# Nanobody variants against small ribosomal subunit protein bS6

The target is small ribosomal subunit protein bS6 from Chloroflexota.

Target sequence: MKRYELMWIIGGLLDDQAAEESLSNVTKSISLPKKSKITKAEIWAKRKLSYIINNFEEGTYFLADIEAEPESIIQLENILKENVSVIRHLITIKEKFKPYKVSTK

Starting nanobody, numbered sequentially along the chain: EVQLVESGGGLVQPGGSLRLSCAASRFTYDLPTMYWVRQAPGKGLEWVSEIRLYYGSTKYPDSVKGRFTISRDNAKNTLYLQMNSLRPEDTAVYYCAAVTFVIDPGENLRLVYYRGQGTLVTVSS

Predicted structure:
């Protein structure tokens, strides 16, 4: 298994209870026996979207650490893509070092 | 357009304290995560603190834990670093840094990391 970072966006500004319920539902859907395991998940942000997506002007952002077999990543992406509540997602390999490359201009 | 401007650097004696500030201006979104990173002379960038917006949770490497405190004024979008018990090895250019989201039509979500120009902290007798 390798370590990944996963982020996804649910349409709307969910209150804390709704956000925790959505977090539980999504993390359960992507926890595949012997293929993927969520090690940490949390609300990351609630904010306006840069443009309207699926009639939402705002979204609730979640961040998770996941351990997964590399070959299962396509399956995880399909699960997220097919979840009607998830308007966007991102799965990236989790690096130990994150050298900040910054443009300030 | 995002602009991060650090201030508060200077010369301080070992054991002293200093408070750095970072103003985030021309920002159309809240920053979900902000950081302080530093670069000592002839060295690479070293992460020294992180704060996340939603819960306000903070993280520090062992080299500064218990001496440095990151905080944020969400209303002013201003980040602070309180540095206590300063040591000569803390001498560096300190940078405020942040991450934001970009969602272009037809694109996946991606992250963009920003860094300011830095403020010099010198810890010397």
């Amino acid at each position: 298994m390798k370590r990944y970072e996963l982020m996804w966006i649910i349409g709307g500004l969910l209150d804390d209870q709704a956000a925790e319920e959505s977090l539980s539902n999504v993390t359960k859907s992507i926890s595949l026996p012997k293929k993927s395991k969520i090690t940490k998940a949390e609300i990351w942000a609630k904010r306006k979207l840069s443009y309207i997506i699926n009639n939402f002007e705002e979204g609730t952002y979640f961040l998770a650490d996941i351990e997964a077999e590399p070959e299962s990543i396509i399956q995880l992406e399909n699960i997220l893509k097919e979840n009607v509540s998830v308007i966007r997602h991102l799965i990236t390999i989790k690096e130990k070092f994150k050298p900040y490359k910054v443009s300030t201009k | 357009e995002v602009q991060l401007v650090e201030s508060g650097g200077g010369l301080v004696q070992p054991g002293g304290s200093l408070r750095l500030s970072c103003a985030a201006s021309r920002f159309t979104y809240d920053l979900p995560t902000m950081y302080w990173v530093r670069q000592a002379p002839g060295k690479g960038l070293e992460w020294v603190s992180e704060i996340r917006l939603y819960y306000g949770s903070t993280k520090y490497p062992d080299s500064v834990k218990g001496r440095f405190t990151i905080s944020r004024d969400n209303a002013k979008n201003t980040l602070y670093l309180q540095m206590n018990s300063l040591r000569p090895e803390d001498t560096a250019v300190y940078y405020c840094a942040a991450v934001t989201f970009v969602i272009d039509p037809g694109e996946n979500l991606r992250l963009v990391y920003y860094r300011g120009q830095g403020t010099l902290v010198t810890v010397s007798s």

All structures and outcomes here are computational predictions, and none has been confirmed by experiment.

Mutant 1. Y113F, in CDR3, is a predicted loss against the starting design. The tyrosine rests against target Y100, and the phenylalanine keeps that contact while also reaching target K98 and P99. The missing hydroxyl may matter, but the contacts do not explain the loss. The starting sequence remains the working design.

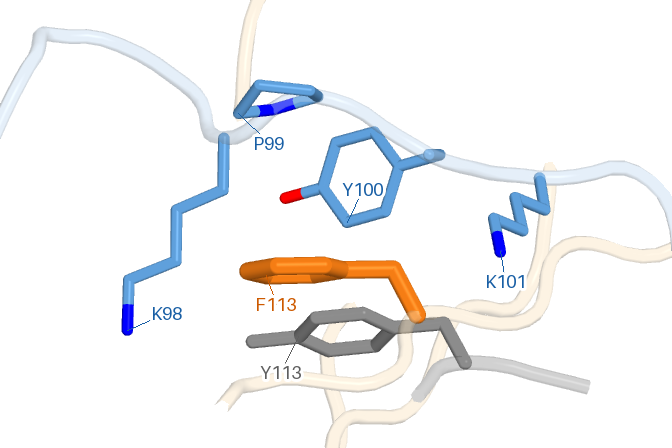
Y113F beside target K98, P99, Y100 and K101, with the old side chain in gray, the new one in orange and target residues in blue. Only one of the repeated predictions is pictured each time, with dashes for its possible hydrogen bonds; the text follows the consensus of the predictions, so the two can differ.

Mutant 2. With Y55G in CDR2 and Y114H in CDR3, computed binding goes down sharply. Binder Y55 hydrogen-bonds to target E20 and lies against I43, whereas binder Y114 only grazes target S103. The mutant cannot be placed reliably on the target. Removing the ring at position 55 is the likelier cause, though the two changes are not tested separately.

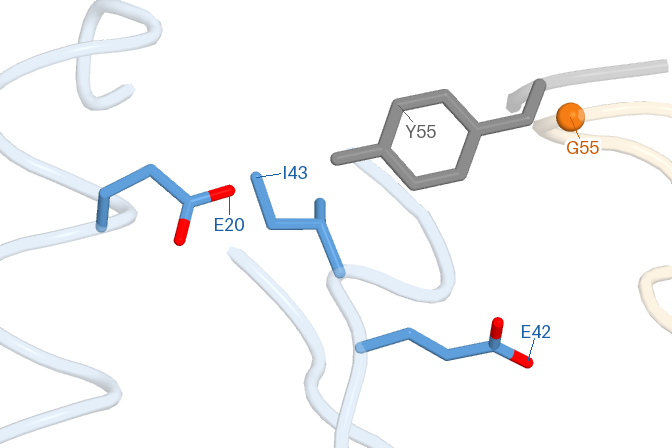
Y55G with target E20, E42 and I43.

Mutant 3. E107G, in CDR3, leaves computed binding essentially unchanged. The glutamate makes only glancing contact with target R88, while the glycine forms a backbone hydrogen bond to it. Elsewhere, binder P32 gains target A45, binder F101 trades target Y61 for L90, and binder L111 loses target M7. These shifts may offset one another, and the working design stays as it is.

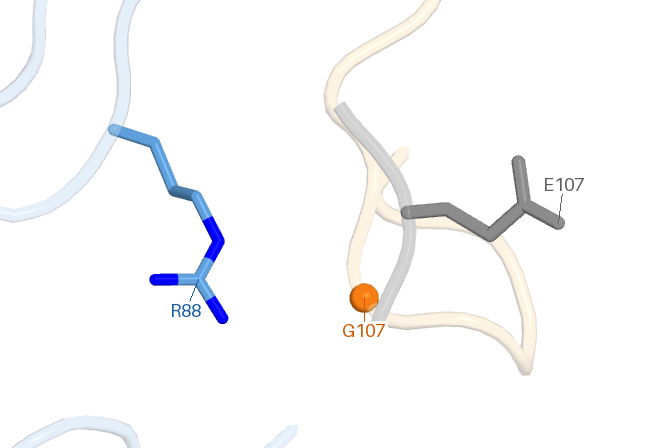
E107G next to target R88.

Mutant 4. The CDR3 change R110Y makes the nanobody less likely to bind, by the model. The arginine only brushes target L90, yet the mutant has no dependable predicted placement. So light a contact does not account for the result, which may instead reflect the charge or shape of the loop.

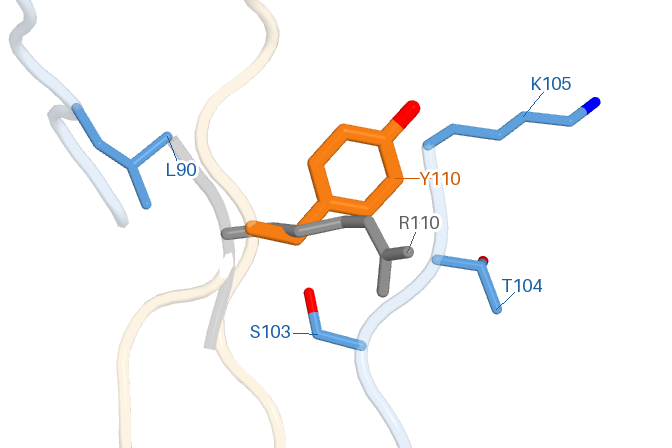
R110Y with target L90, S103, T104 and K105.

Mutant 5. L109Y, also in CDR3, brings a large predicted loss. The leucine sits on a hydrophobic patch formed by target strand residues M7, I9 and L90. With tyrosine, the model finds no convincing arrangement of the complex. A longer, rigid side chain with a polar tip probably fits this patch poorly.

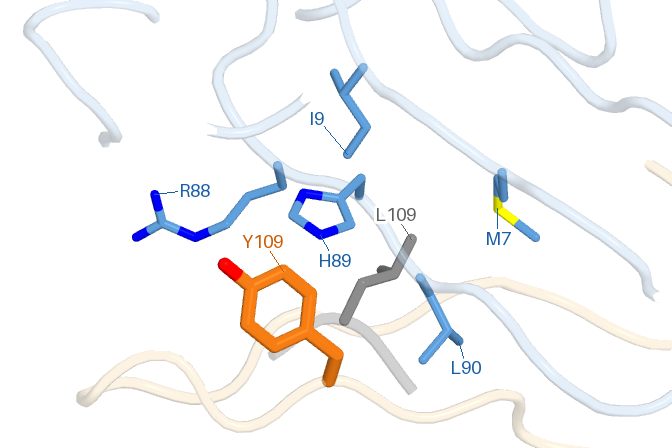
L109Y among target M7, I9, R88, H89 and L90.

Mutant 6. With T33R in CDR1, the modelled interface deteriorates. The threonine hydrogen-bonds to target W44, and the mutant's position is too uncertain to assign new contacts. Arginine can also donate hydrogen bonds, but it is probably too long to reproduce one made so close to the backbone.

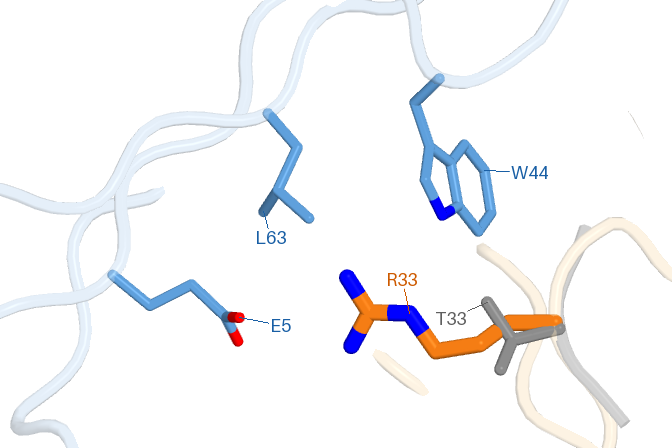
T33R near target E5, W44 and L63.

Mutant 7. T33W, at the same position, is a predicted loss. Tryptophan removes the hydroxyl available to target W44, and no reliable complex emerges. Since a charged and an aromatic replacement both fare worse, the site seems to suit a small polar residue.

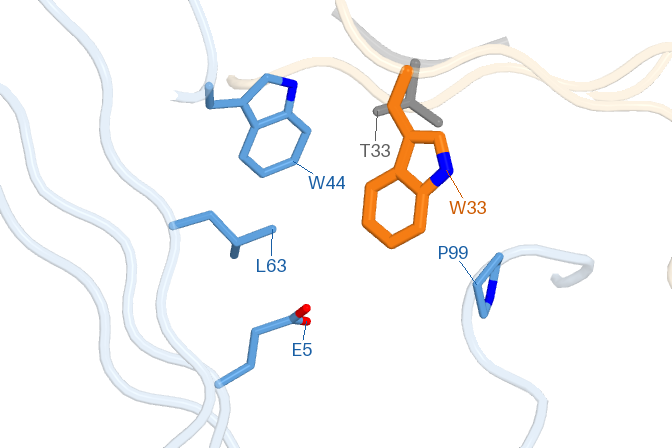
T33W near target E5, W44, L63 and P99.

Mutant 8. L53E and Y54R together, both in CDR2, make the nanobody much less likely to bind, by the model. Binder L53 has no consistent target contact, but binder Y54 hydrogen-bonds to target D16 and K46 and leans on I43 and K46. The mutant's placement is unresolved. Arginine would remove the ring and bring a positive charge near target K46, a plausible cause that cannot be separated from L53E.

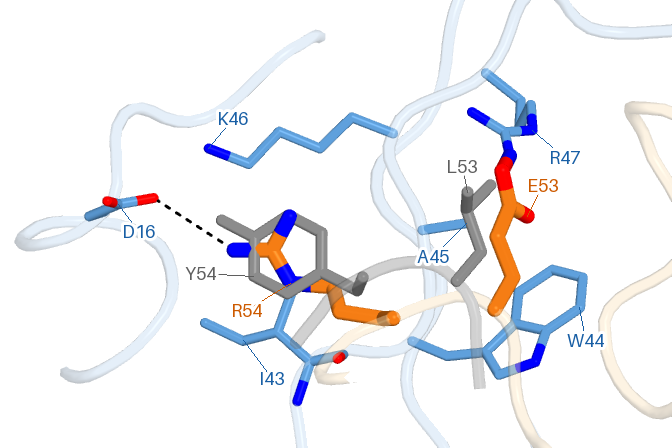
Y54R and L53E with target D16 and the stretch from I43 to R47.

Mutant 9. With P105V in CDR3, computed binding goes down. The proline lies against target loop residue Y51, and the valine mutant cannot be positioned with confidence. Valine is similarly small and nonpolar, so the proline ring itself probably matters, either by stacking on the tyrosine or by holding the turn of the loop.

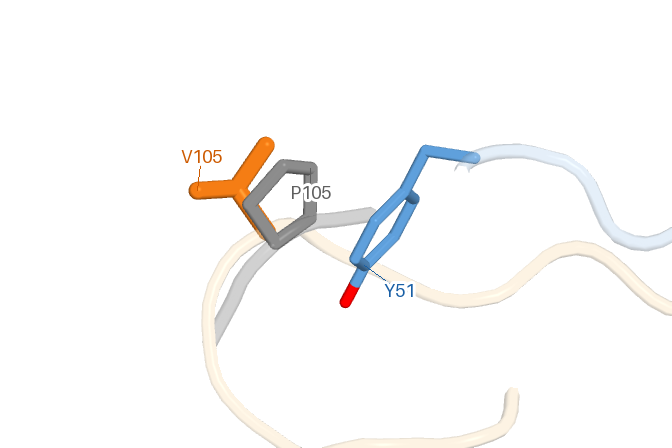
P105V beside target Y51.

Mutant 10. Combining L31W in CDR1 with P105F in CDR3 gives a large predicted loss. Binder L31 makes no lasting contact with the target, binder P105 meets target Y51, and the mutant yields no trustworthy complex. Losing the proline plausibly contributes, as in mutant 9, but the larger drop could come from either new aromatic group.

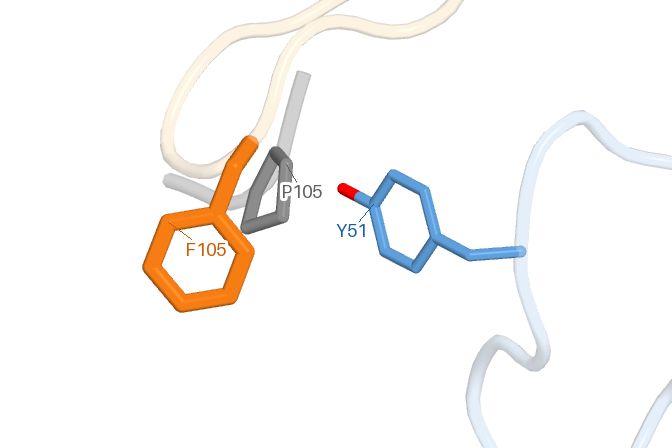
P105F beside target Y51.

Mutant 11. With L53D in CDR2, the modelled interface improves. Neither residue contacts the target steadily, so the effect appears indirect, perhaps through how a polar side chain settles the loop. Binder P32 gains target A45, binder Y35 gains target P99, and binder Y55 forms a hydrogen bond to the backbone of target I43. In exchange, binder Y54 loses its hydrogen bond to target K46, and binder F101 and L111 lose target Y61 and M7, respectively. L53D enters the working design.

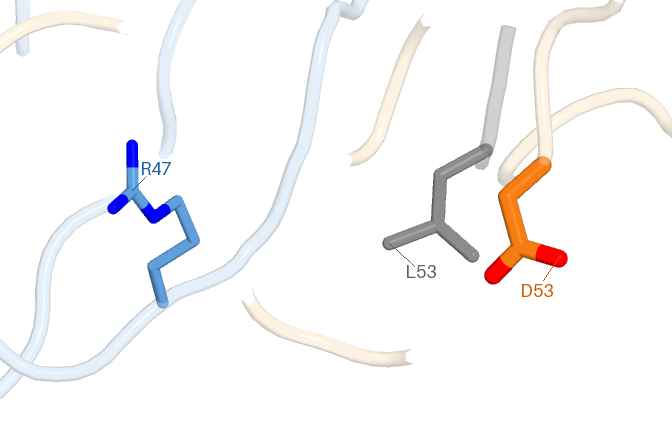
L53D with target R47.

Mutant 12. Y29R in CDR1 with Y54W in CDR2 is a predicted loss. Binder position 29 gives up a faint contact with target R47. Tryptophan at 54 still covers target I43 and K46 but lacks the tyrosine's hydrogen bond to D16, in a target helix. Binder L111 also loses target L90. The missing bond is a reasonable explanation, although neither change is isolated.

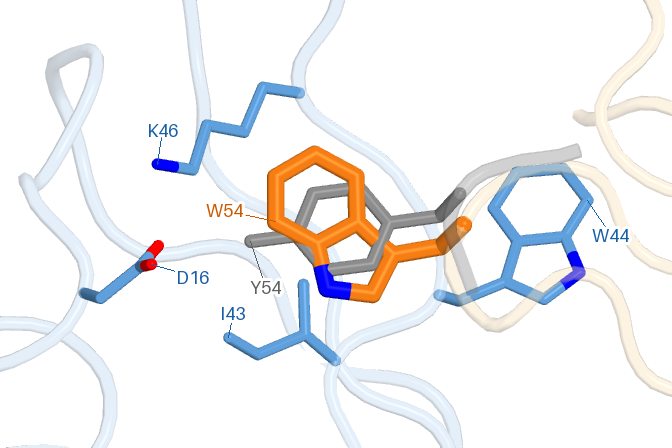
Y54W among target D16, I43, W44 and K46.

Mutant 13. With P32L in CDR1 and Y55N in CDR2, the modelled interface deteriorates greatly. Binder P32 nestles against target W44 and A45, while binder Y55 lies along target E42 and I43 and bonds to the I43 backbone. The mutant's contacts cannot be read with confidence. Both changes face the same target strand, and either could spoil the fit, leucine through added bulk or asparagine through lost surface.

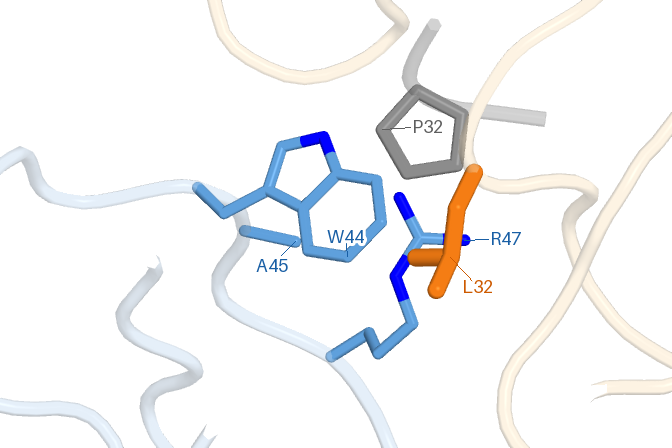
P32L with target W44, A45 and R47.

Mutant 14. T100D and L111P, both in CDR3, give a large predicted gain. At binder position 100, a hydrogen bond to target R47 becomes a salt bridge. Binder L111 touches target L90, K96 and F97 at this stage, and the proline keeps only L90. The nanobody shifts on the target: binder D30 gains a backbone hydrogen bond to target R47, binder R52 meets target L63, and binder Y54 recovers its bond to target K46. Binder K59 also moves away from the like charge of target K40, while the Y35 and Y55 contacts gained in mutant 11 disappear. Charge pairing and a stiffer loop may both help, and their shares are unknown. Both changes join the working design.

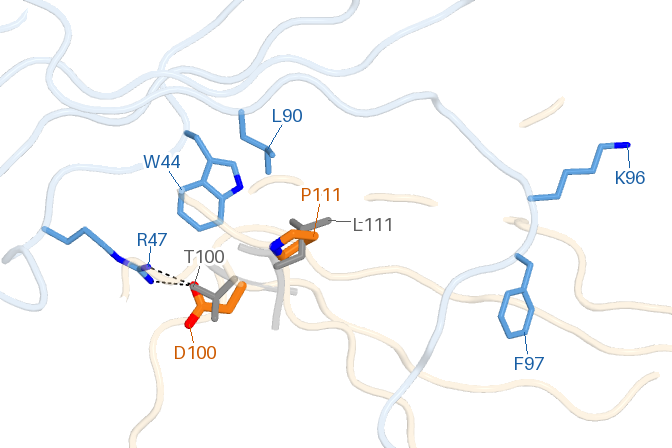
L111P and T100D with target W44, R47, L90, K96 and F97.

Mutant 15. R52M, in CDR2, leaves the nanobody less likely to bind, by the model. The arginine forms a salt bridge with target E42 and touches L63, although it lies near the positive K40. Methionine contacts target E42 and L63 without any charge pairing, and binder Y54 gains target W44. The salt bridge appears to be worth more than relief from the nearby repulsion.

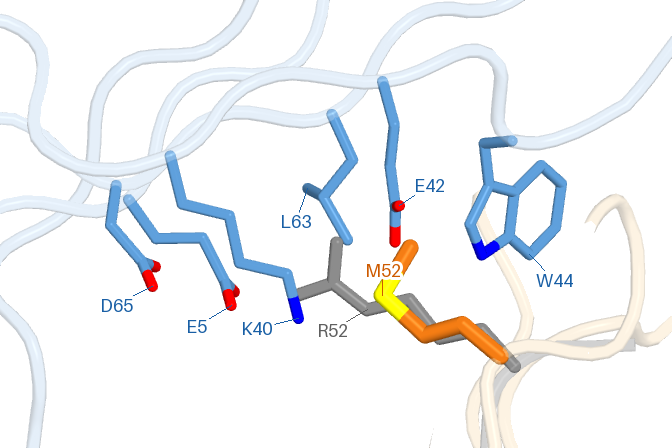
R52M among target K40, E42, W44 and L63.

Mutant 16. When E107G is made in the current working design, computed binding goes up. Glutamate and glycine both form a backbone hydrogen bond to target R88 here, so that bond does not explain the gain. Binder L109 picks up target R88 as binder I103 leaves it, and binder G106 loses a backbone hydrogen bond to target Y51. Glycine's flexibility may help CDR3 settle once L53D, T100D and L111P are present, which would fit its neutral result in mutant 3. The change is carried forward.

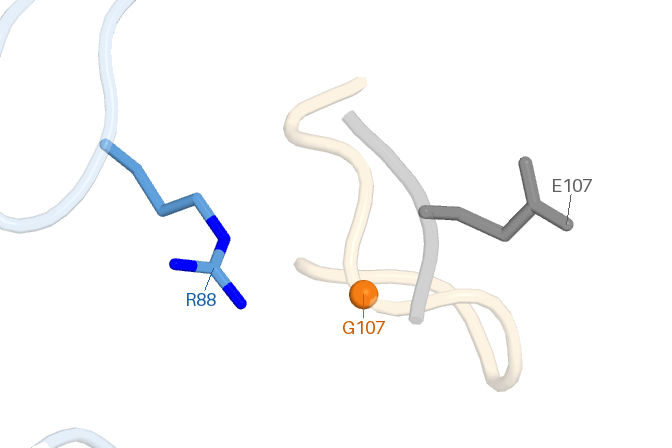
E107G and target R88.

Mutant 17. With Y54E in CDR2 and D100F in CDR3, computed binding falls steeply. Binder Y54 bonds to target D16 and K46, binder D100 pairs with target R47, and the mutant has no well-defined placement. Glutamate would replace the ring with a negative charge near target D16, and phenylalanine cannot form the salt bridge. Either or both could be responsible.

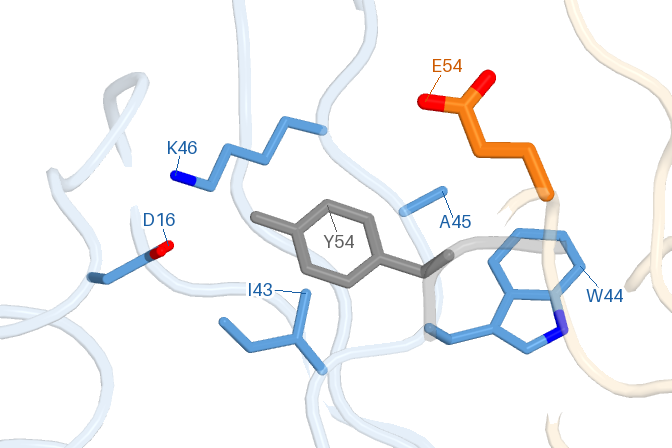
Y54E, laid onto the earlier design's pose, with target D16, I43, W44, A45 and K46.

Mutant 18. Y55D in CDR2 plus V112F in CDR3 is a large predicted loss. Binder Y55 lies against target E42 and I43, and binder V112 against target K101, but neither replacement holds a stable contact. Binder Y54 and Q117 lose hydrogen bonds to target K46 and the S103 backbone, respectively. New packing of binder R52 against target E42 and binder A97 against target Y100 does not compensate. Aspartate may be repelled by target E42, and phenylalanine may be too bulky for the valine's place.

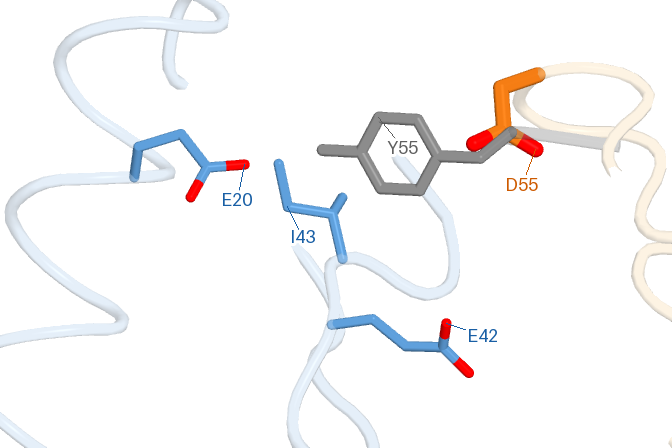
Y55D with target E20, E42 and I43.

The best design carries L53D, T100D, E107G and L111P, and is far more likely to bind than the starting nanobody, by the model.

Final sequence: EVQLVESGGGLVQPGGSLRLSCAASRFTYDLPTMYWVRQAPGKGLEWVSEIRDYYGSTKYPDSVKGRFTISRDNAKNTLYLQMNSLRPEDTAVYYCAAVDFVIDPGGNLRPVYYRGQGTLVTVSS

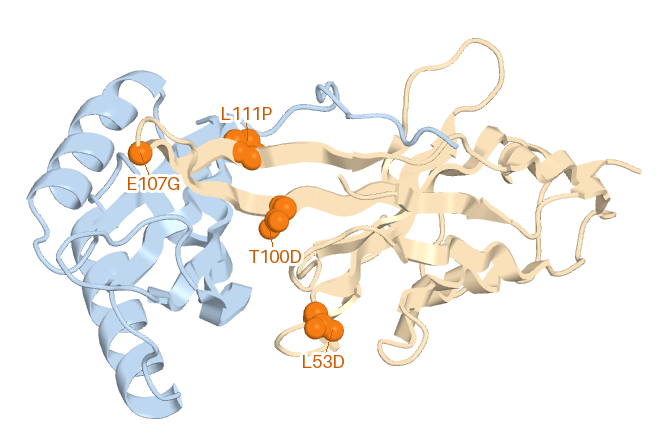
The whole final complex, with the target in pale blue, the binder in pale orange and the side chains that differ from the start as orange spheres.

The predictions favor a binder that covers the target's hydrophobic strand surface with closely fitting side chains. Binder F101 sits on target M7, W44 and L90, and binder L109 on the patch around target M7, I9 and L90, where leucine does far better than tyrosine. Binder P32 and a small polar T33 engage target W44. Target Y100 and its neighbors are held by binder Y35, Y113 and framework residues, with tyrosine preferred over phenylalanine at 113. F101, Y35 and the framework are never varied, so their roles rest on modelled contacts alone.

Around this core, the predictions favor complementary charges: arginine at binder position 52 for target E42, and aspartate at 100 for target R47. Tyrosines at binder positions 54 and 55 cover target I43, with Y54 also bonding to target D16 and K46. The evidence for positions 32, 54, 55 and 100, and for proline at 111, comes only from paired changes. Loop shape seems to count too, with aspartate favored at 53, proline at 105 and, once the other retained changes are present, glycine at 107. The changes to avoid, by the model, are bulky residues at 33, tyrosine at 109 or 110, removal of either salt bridge and, probably, replacement of Y54 or Y55.